Q: A histidine on a strand of bacterial aspartate 1-decarboxylase lies among the loops of a nanobody binder. The target's sequence is: MLRAFLRSKIHRATVTHVDVEYEGSLSLDEDLMTAAGLWPFERIDVWNVSNGERFSTYIIRGEKGSRQVGVYGAAGRKVKVGDIIIIAAYAYLEDDEVEFFTPKIVLMEEGNRIGRVK

The starting nanobody is: QVQLVESGGGLVQPRGSLRLSCAASGFDRPALFNSWYRQAPGKEREMVSTISGDGGFINYSDSVKGRFTISRDNAKNTVYLHMNSLKPEDTAVYYCNAWQFGESPWGQGTQVTVSS

How are changes to it assessed?

A: Structures and outcomes alike are computed, with binding inferred from modelled complexes rather than measured. Each design is compared with the incumbent, the best so far. All changes are in the binder, numbered sequentially rather than by an antibody scheme.

Q: D54 in CDR2 touches that histidine, the target's H17. In CDR3, F101 lies against target Y22, E23, I60 and Y72, and S104 hydrogen-bonds to target E63. Do D54E, F101Y and S104I do anything to predicted binding?

A: Yes, they weaken it greatly, leaving no reliable pose. Isoleucine cannot make serine's hydrogen bond, which may contribute.

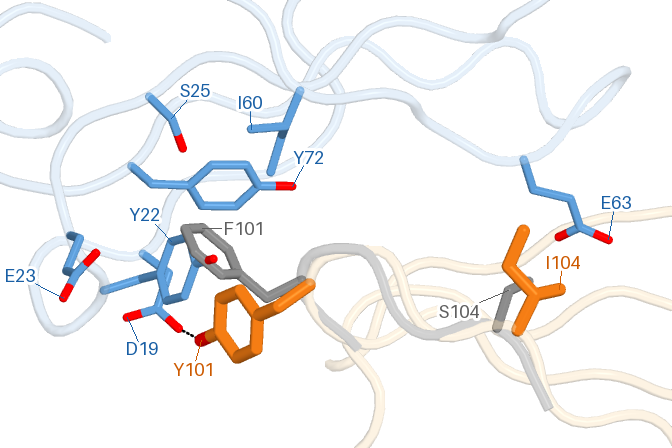
F101Y and S104I near target Y22, E63 and Y72, with old side chains gray, new ones orange and target residues blue. Here and below, any dashes link polar atoms that lie close in one sampled model; the text counts only contacts that most of the models share.

Q: F33 in CDR1 contacts target T16, H17 and Q68. In CDR2, S52 touches target H17, and N59 hydrogen-bonds to target R67 and the G111 backbone. What's the predicted outcome of F33V, S52I and N59L?

A: A large reduction. I52 meets target T16 and H17, but V33 reaches only Q68, and L59 touches R67 and G111 without hydrogen bonds. Shorter reach and lost polar bonds are plausible causes.

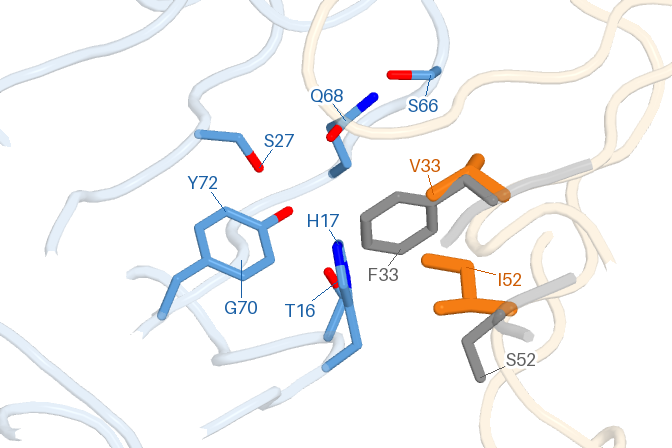
F33V and S52I beside target T16, H17 and Q68.

Q: R29 in CDR1 forms a salt bridge with target D19 and touches Y22, while F57 in CDR2 rests on target T16. Is R29Y, F57D and N59Y a predicted upgrade or downgrade?

A: A steep downgrade, with no dependable placement. Losing both the salt bridge and F57's ring may be too much.

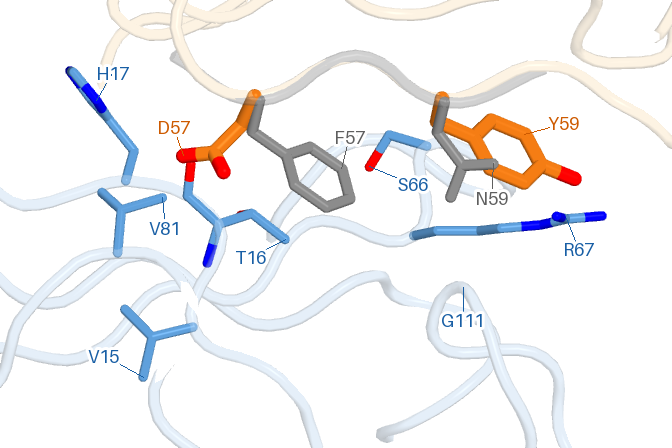
N59Y and F57D, laid onto the earlier pose, near target T16, R67 and G111.

Q: R29N, F33H and F57P replace side chains facing target D19, H17 and T16. Do they affect modelled binding?

A: Yes, they weaken it sharply, and the docking becomes uncertain. Asparagine lacks the charge to pair with target D19, and proline may distort CDR2.

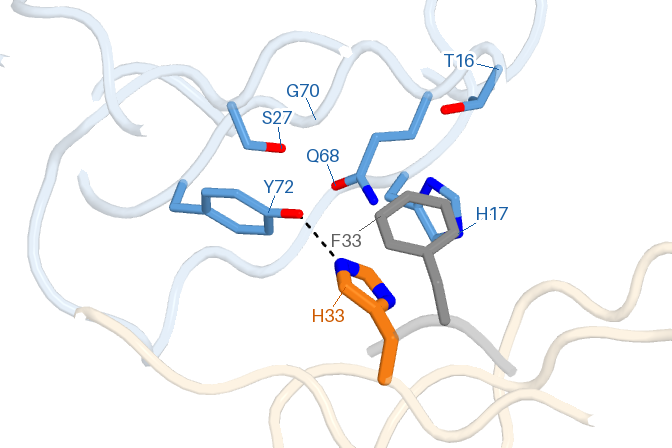
F33H near target T16, H17 and Q68.

Q: In CDR2, S52 touches target H17, G56 grazes V81 and F57 meets T16. What's the expected outcome of S52R, G56L and F57L?

A: A large reduction, without a trustworthy pose. The added bulk at 52 and 56 could crowd the loop.

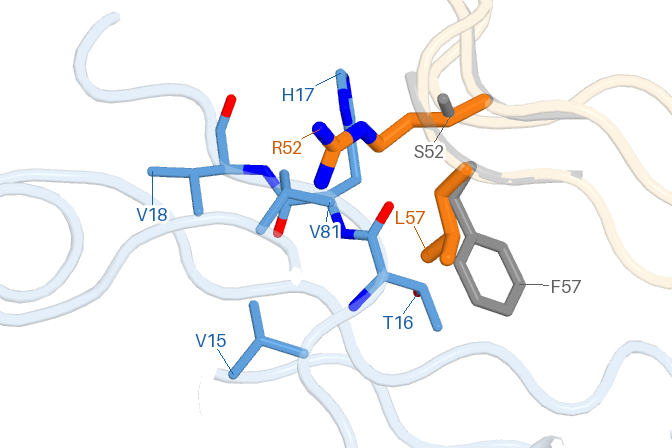
S52R and F57L, laid onto the earlier pose, near target T16, H17 and V81.

Q: R29K, F33L and S52L alter the partners of target D19 and H17. Upgrade or downgrade in the predictions?

A: A major downgrade. The complex is unresolved even though lysine keeps the positive charge, and no single change can be blamed.

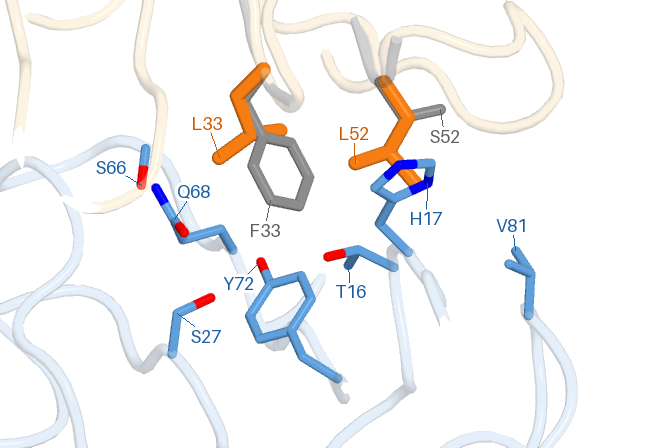
F33L and S52L, laid onto the earlier pose, near target T16, H17 and Q68.

Q: L32 in CDR1 nestles against target H17, D19, Y22 and Y72, while G53 and G56 only brush H17 and V81. Do L32S, G53R and G56S shift predicted binding?

A: Yes, they weaken it badly, and no convincing pose emerges. The glycines may allow a turn that other residues strain.

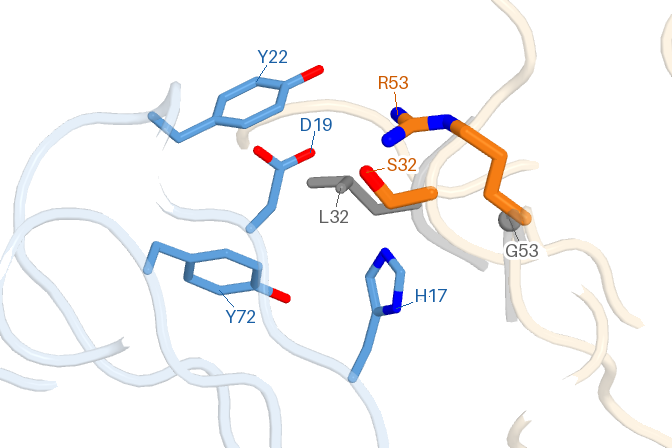
L32S and G53R, laid onto the earlier pose, near target H17, D19 and Y22.

Q: What's the predicted outcome of D54N alone, where the aspartate touches target H17?

A: An improvement, making this the incumbent. N54 keeps that contact and binder F57 gains target T14 and V81, though binder N59 loses its hydrogen bond to target R67. Shedding a negative charge may help CDR2 settle, but the local contacts don't explain the gain.

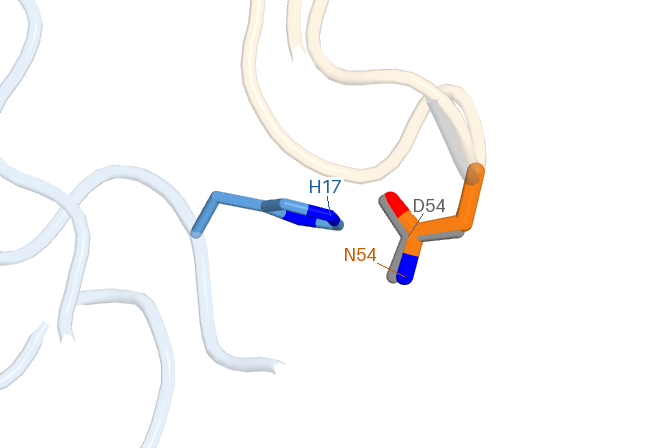
D54N beside target H17.

Q: In CDR1, P30 has no steady partner and S35 skims target S66. N97 in CDR3 touches target E63. Is P30R, S35T and N97P an expected upgrade or downgrade?

A: A large downgrade, with the binder's position uncertain. Removing one proline and adding another could reshape both loops.

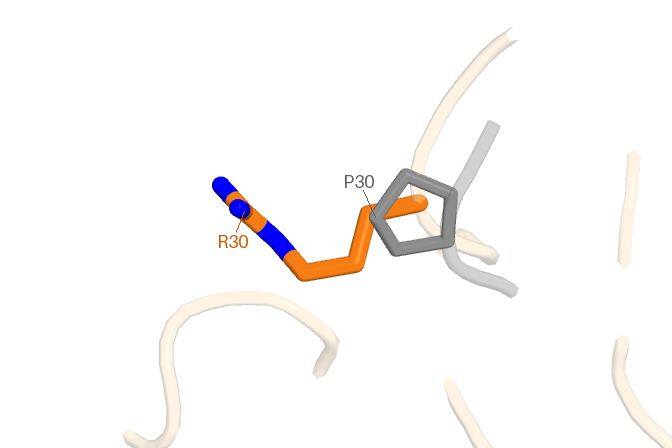
P30R, with no target residue close enough to be drawn.

Q: R29 now touches target Y22, N54 meets H17 and G56 just reaches V81. Do R29H, N54H and G56V do anything to computed binding?

A: Yes, they weaken it markedly. No firm pose remains to explain why, though branched valine may fit poorly in a glycine's place.

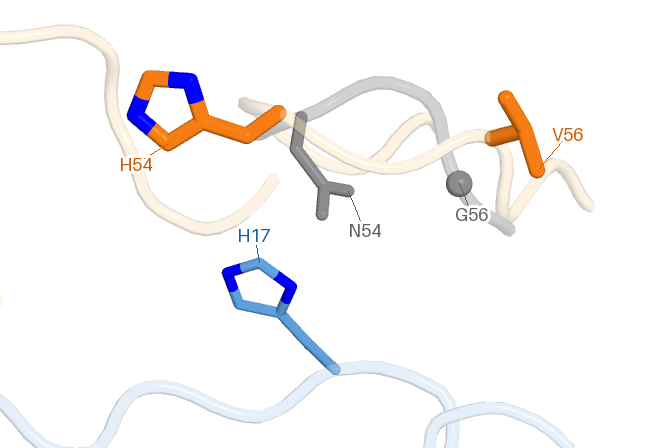
N54H and G56V, laid onto the earlier pose, near target H17.

Q: T50 in CDR2 hydrogen-bonds to the target's S66 backbone, F57 covers T14, T16 and V81, and F101 lies against Y22, E23, I60 and Y72. What's the predicted outcome of T50K, F57Y and F101Y?

A: A large reduction, with no credible docking. A long lysine may not fit where threonine does, and the added hydroxyls may lack partners.

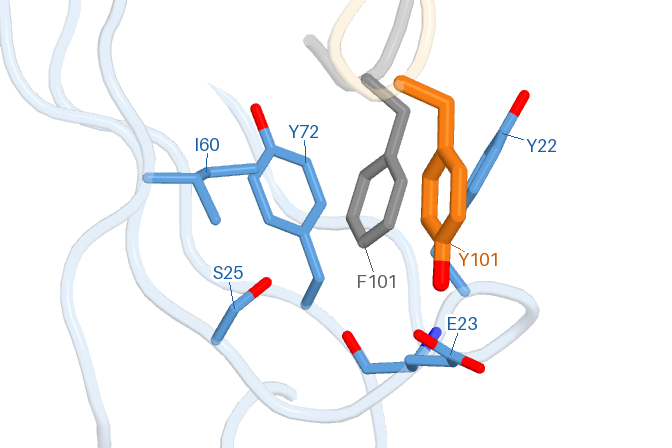
F101Y, laid onto the earlier pose, near target Y22, I60 and Y72.

Q: L32 touches target H17, D19, Y22 and Y72, F33 touches T16, H17 and Q68, and S104 bonds to E63. Is L32E, F33L and S104F a modelled upgrade or downgrade?

A: A severe downgrade. E32 loses the target's tyrosines and brings negative charge near D19, L33 loses target T16, and F104 meets target E63 without a hydrogen bond. Binder T50's bond to target S66 also goes. Repulsion and lost hydrogen bonds may combine.

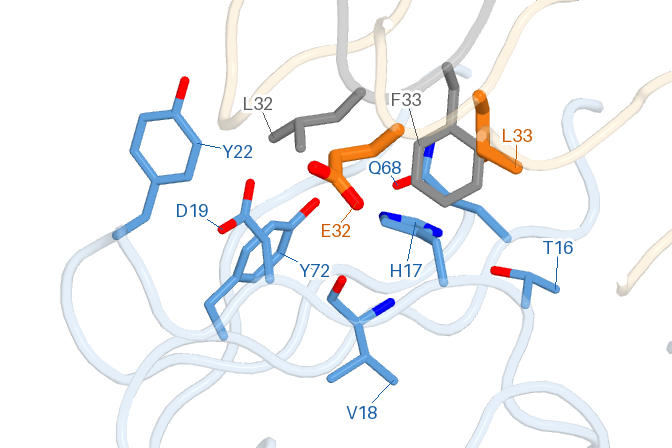
L32E and F33L near target H17, D19 and Q68.

Q: L32, F33 and S52 all touch target H17. Do L32N, F33L and S52N change predicted binding?

A: Yes, they strengthen it, and join D54N in the incumbent. N32 hydrogen-bonds to target D19, N52 bonds to the target's T16 backbone, and L33 holds target H17 and Q68. The new bonds plausibly outweigh losses such as binder T50's bond to target S66. F33L also appears in much poorer designs, so its own effect is unclear.

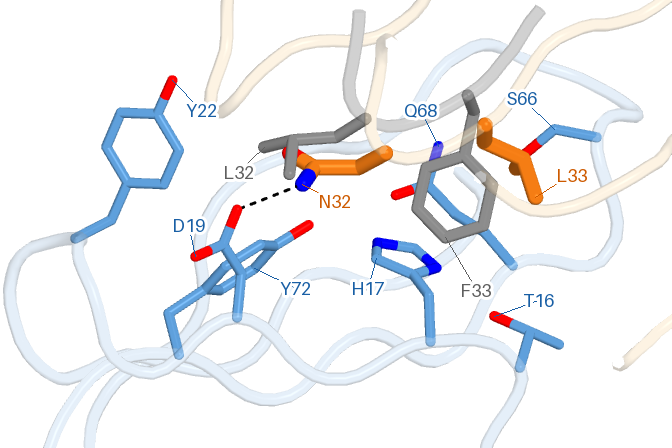
L32N and F33L near target H17, D19 and Q68.

Q: R29 pairs with target D19 and touches E21, and L33 meets H17 and Q68. W99 in CDR3 lies along target R61 and G62 and hydrogen-bonds to Q68 and Y72. What's the expected outcome of R29K, L33F and W99R?

A: A large reduction, and no settled pose. Flexible arginine probably cannot replace tryptophan's broad ring, though that change isn't isolated.

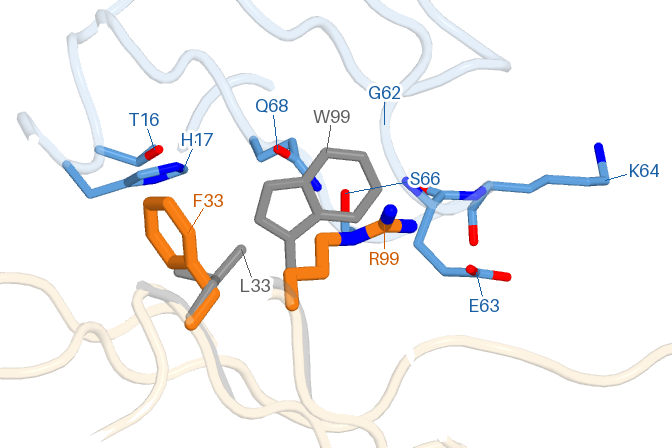
W99R and L33F, laid onto the earlier pose, near target H17, E63 and Q68.

Q: N32 bonds to target D19, L33 contacts H17 and Q68, and N34 has no lasting partner. Is N32F, L33I and N34S a predicted upgrade or downgrade?

A: A big downgrade. F32 touches target H17, D19, Y22 and Y72, I33 keeps leucine's partners, and S34 stays unengaged. But the hydrogen bond to target D19 disappears and binder K65 nears the like-charged target R113, which may outweigh the wider contact.

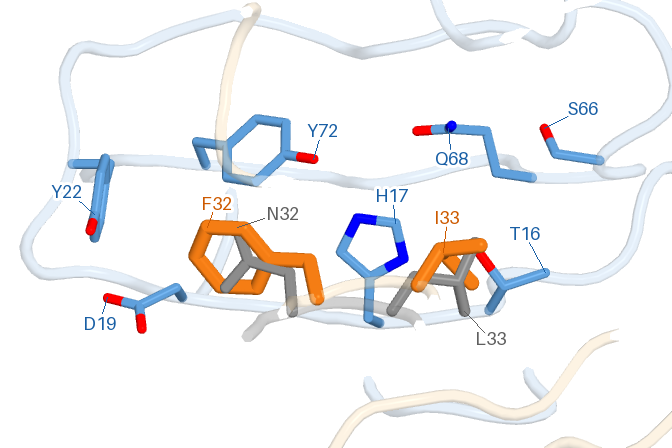
N32F and L33I near target H17, D19 and Y22.

Q: N59 bonds to the target's G111 backbone, Q100 in CDR3 bonds to Y22, and F101 touches Y22, E23, I60 and Y72. Do N59S, Q100N and F101P affect modelled binding?

A: Yes, they strengthen it, and all enter the incumbent. S59 hydrogen-bonds to both target R67 and G111, and binder T50 regains its bond to target S66. N100 merely touches target Y22, while P101 keeps Y22, I60 and Y72. Serine may seat CDR2 better and proline may stiffen CDR3, but the credit can't be divided.

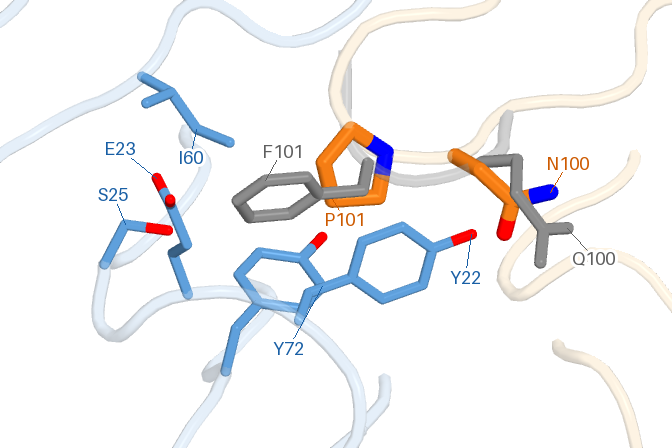
F101P and Q100N near target Y22, I60 and Y72.

Q: N32 touches target H17 and hydrogen-bonds to D19. What's the predicted outcome of N32D?

A: No meaningful shift, so the incumbent stays. D32 sits near the like-charged target D19 but gains a hydrogen bond to target Y72, and the effects may cancel.

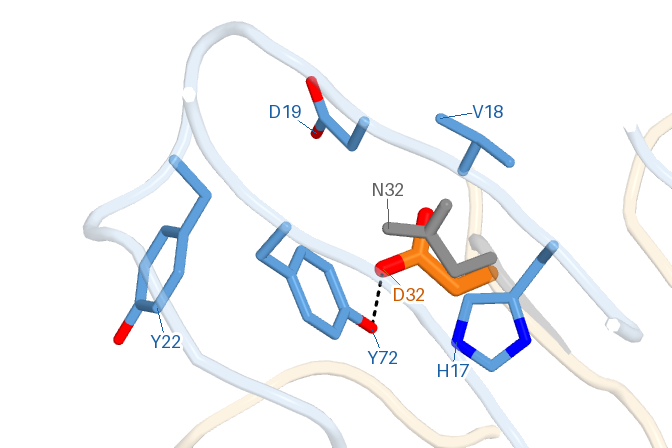
N32D near target H17, D19 and Y72.

Q: Which design is best overall?

A: The one carrying L32N, F33L, S52N, D54N, N59S, Q100N and F101P. It is predicted to bind far better than the start, with a confidently modelled interface. Its sequence is: QVQLVESGGGLVQPRGSLRLSCAASGFDRPANLNSWYRQAPGKEREMVSTINGNGGFISYSDSVKGRFTISRDNAKNTVYLHMNSLKPEDTAVYYCNAWNPGESPWGQGTQVTVSS

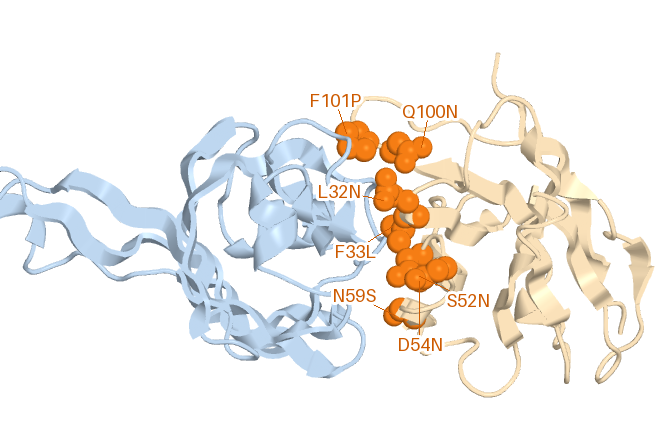
The final complex, target pale blue and binder pale orange, with side chains that differ from the start as orange spheres.

Q: What does this target want from a binder?

A: The predictions favor compact polar side chains where hydrogen bonds are available: binder N32 for target D19, N52 for the T16 backbone, S59 for R67 and G111, and S104 for E63. Neutral asparagine is preferred to aspartate at binder 54.

The modelled packing comes from binder L33 against target H17 and Q68, F57 over T14 and T16, P101 beside Y22, and W99 across I60, Q68 and Y72. Binder R29 forms a salt bridge with target D19. The framework contributes too, with binder Y37 bonding to the target's K64 and S66 backbone and binder D62 pairing with target R113.

The predictions disfavor designs that replace binder R29, G56, F57, W99 or S104, or put large or greasy side chains at 52 or 59. Those changes all come in combinations, so the warnings are tentative for any one position.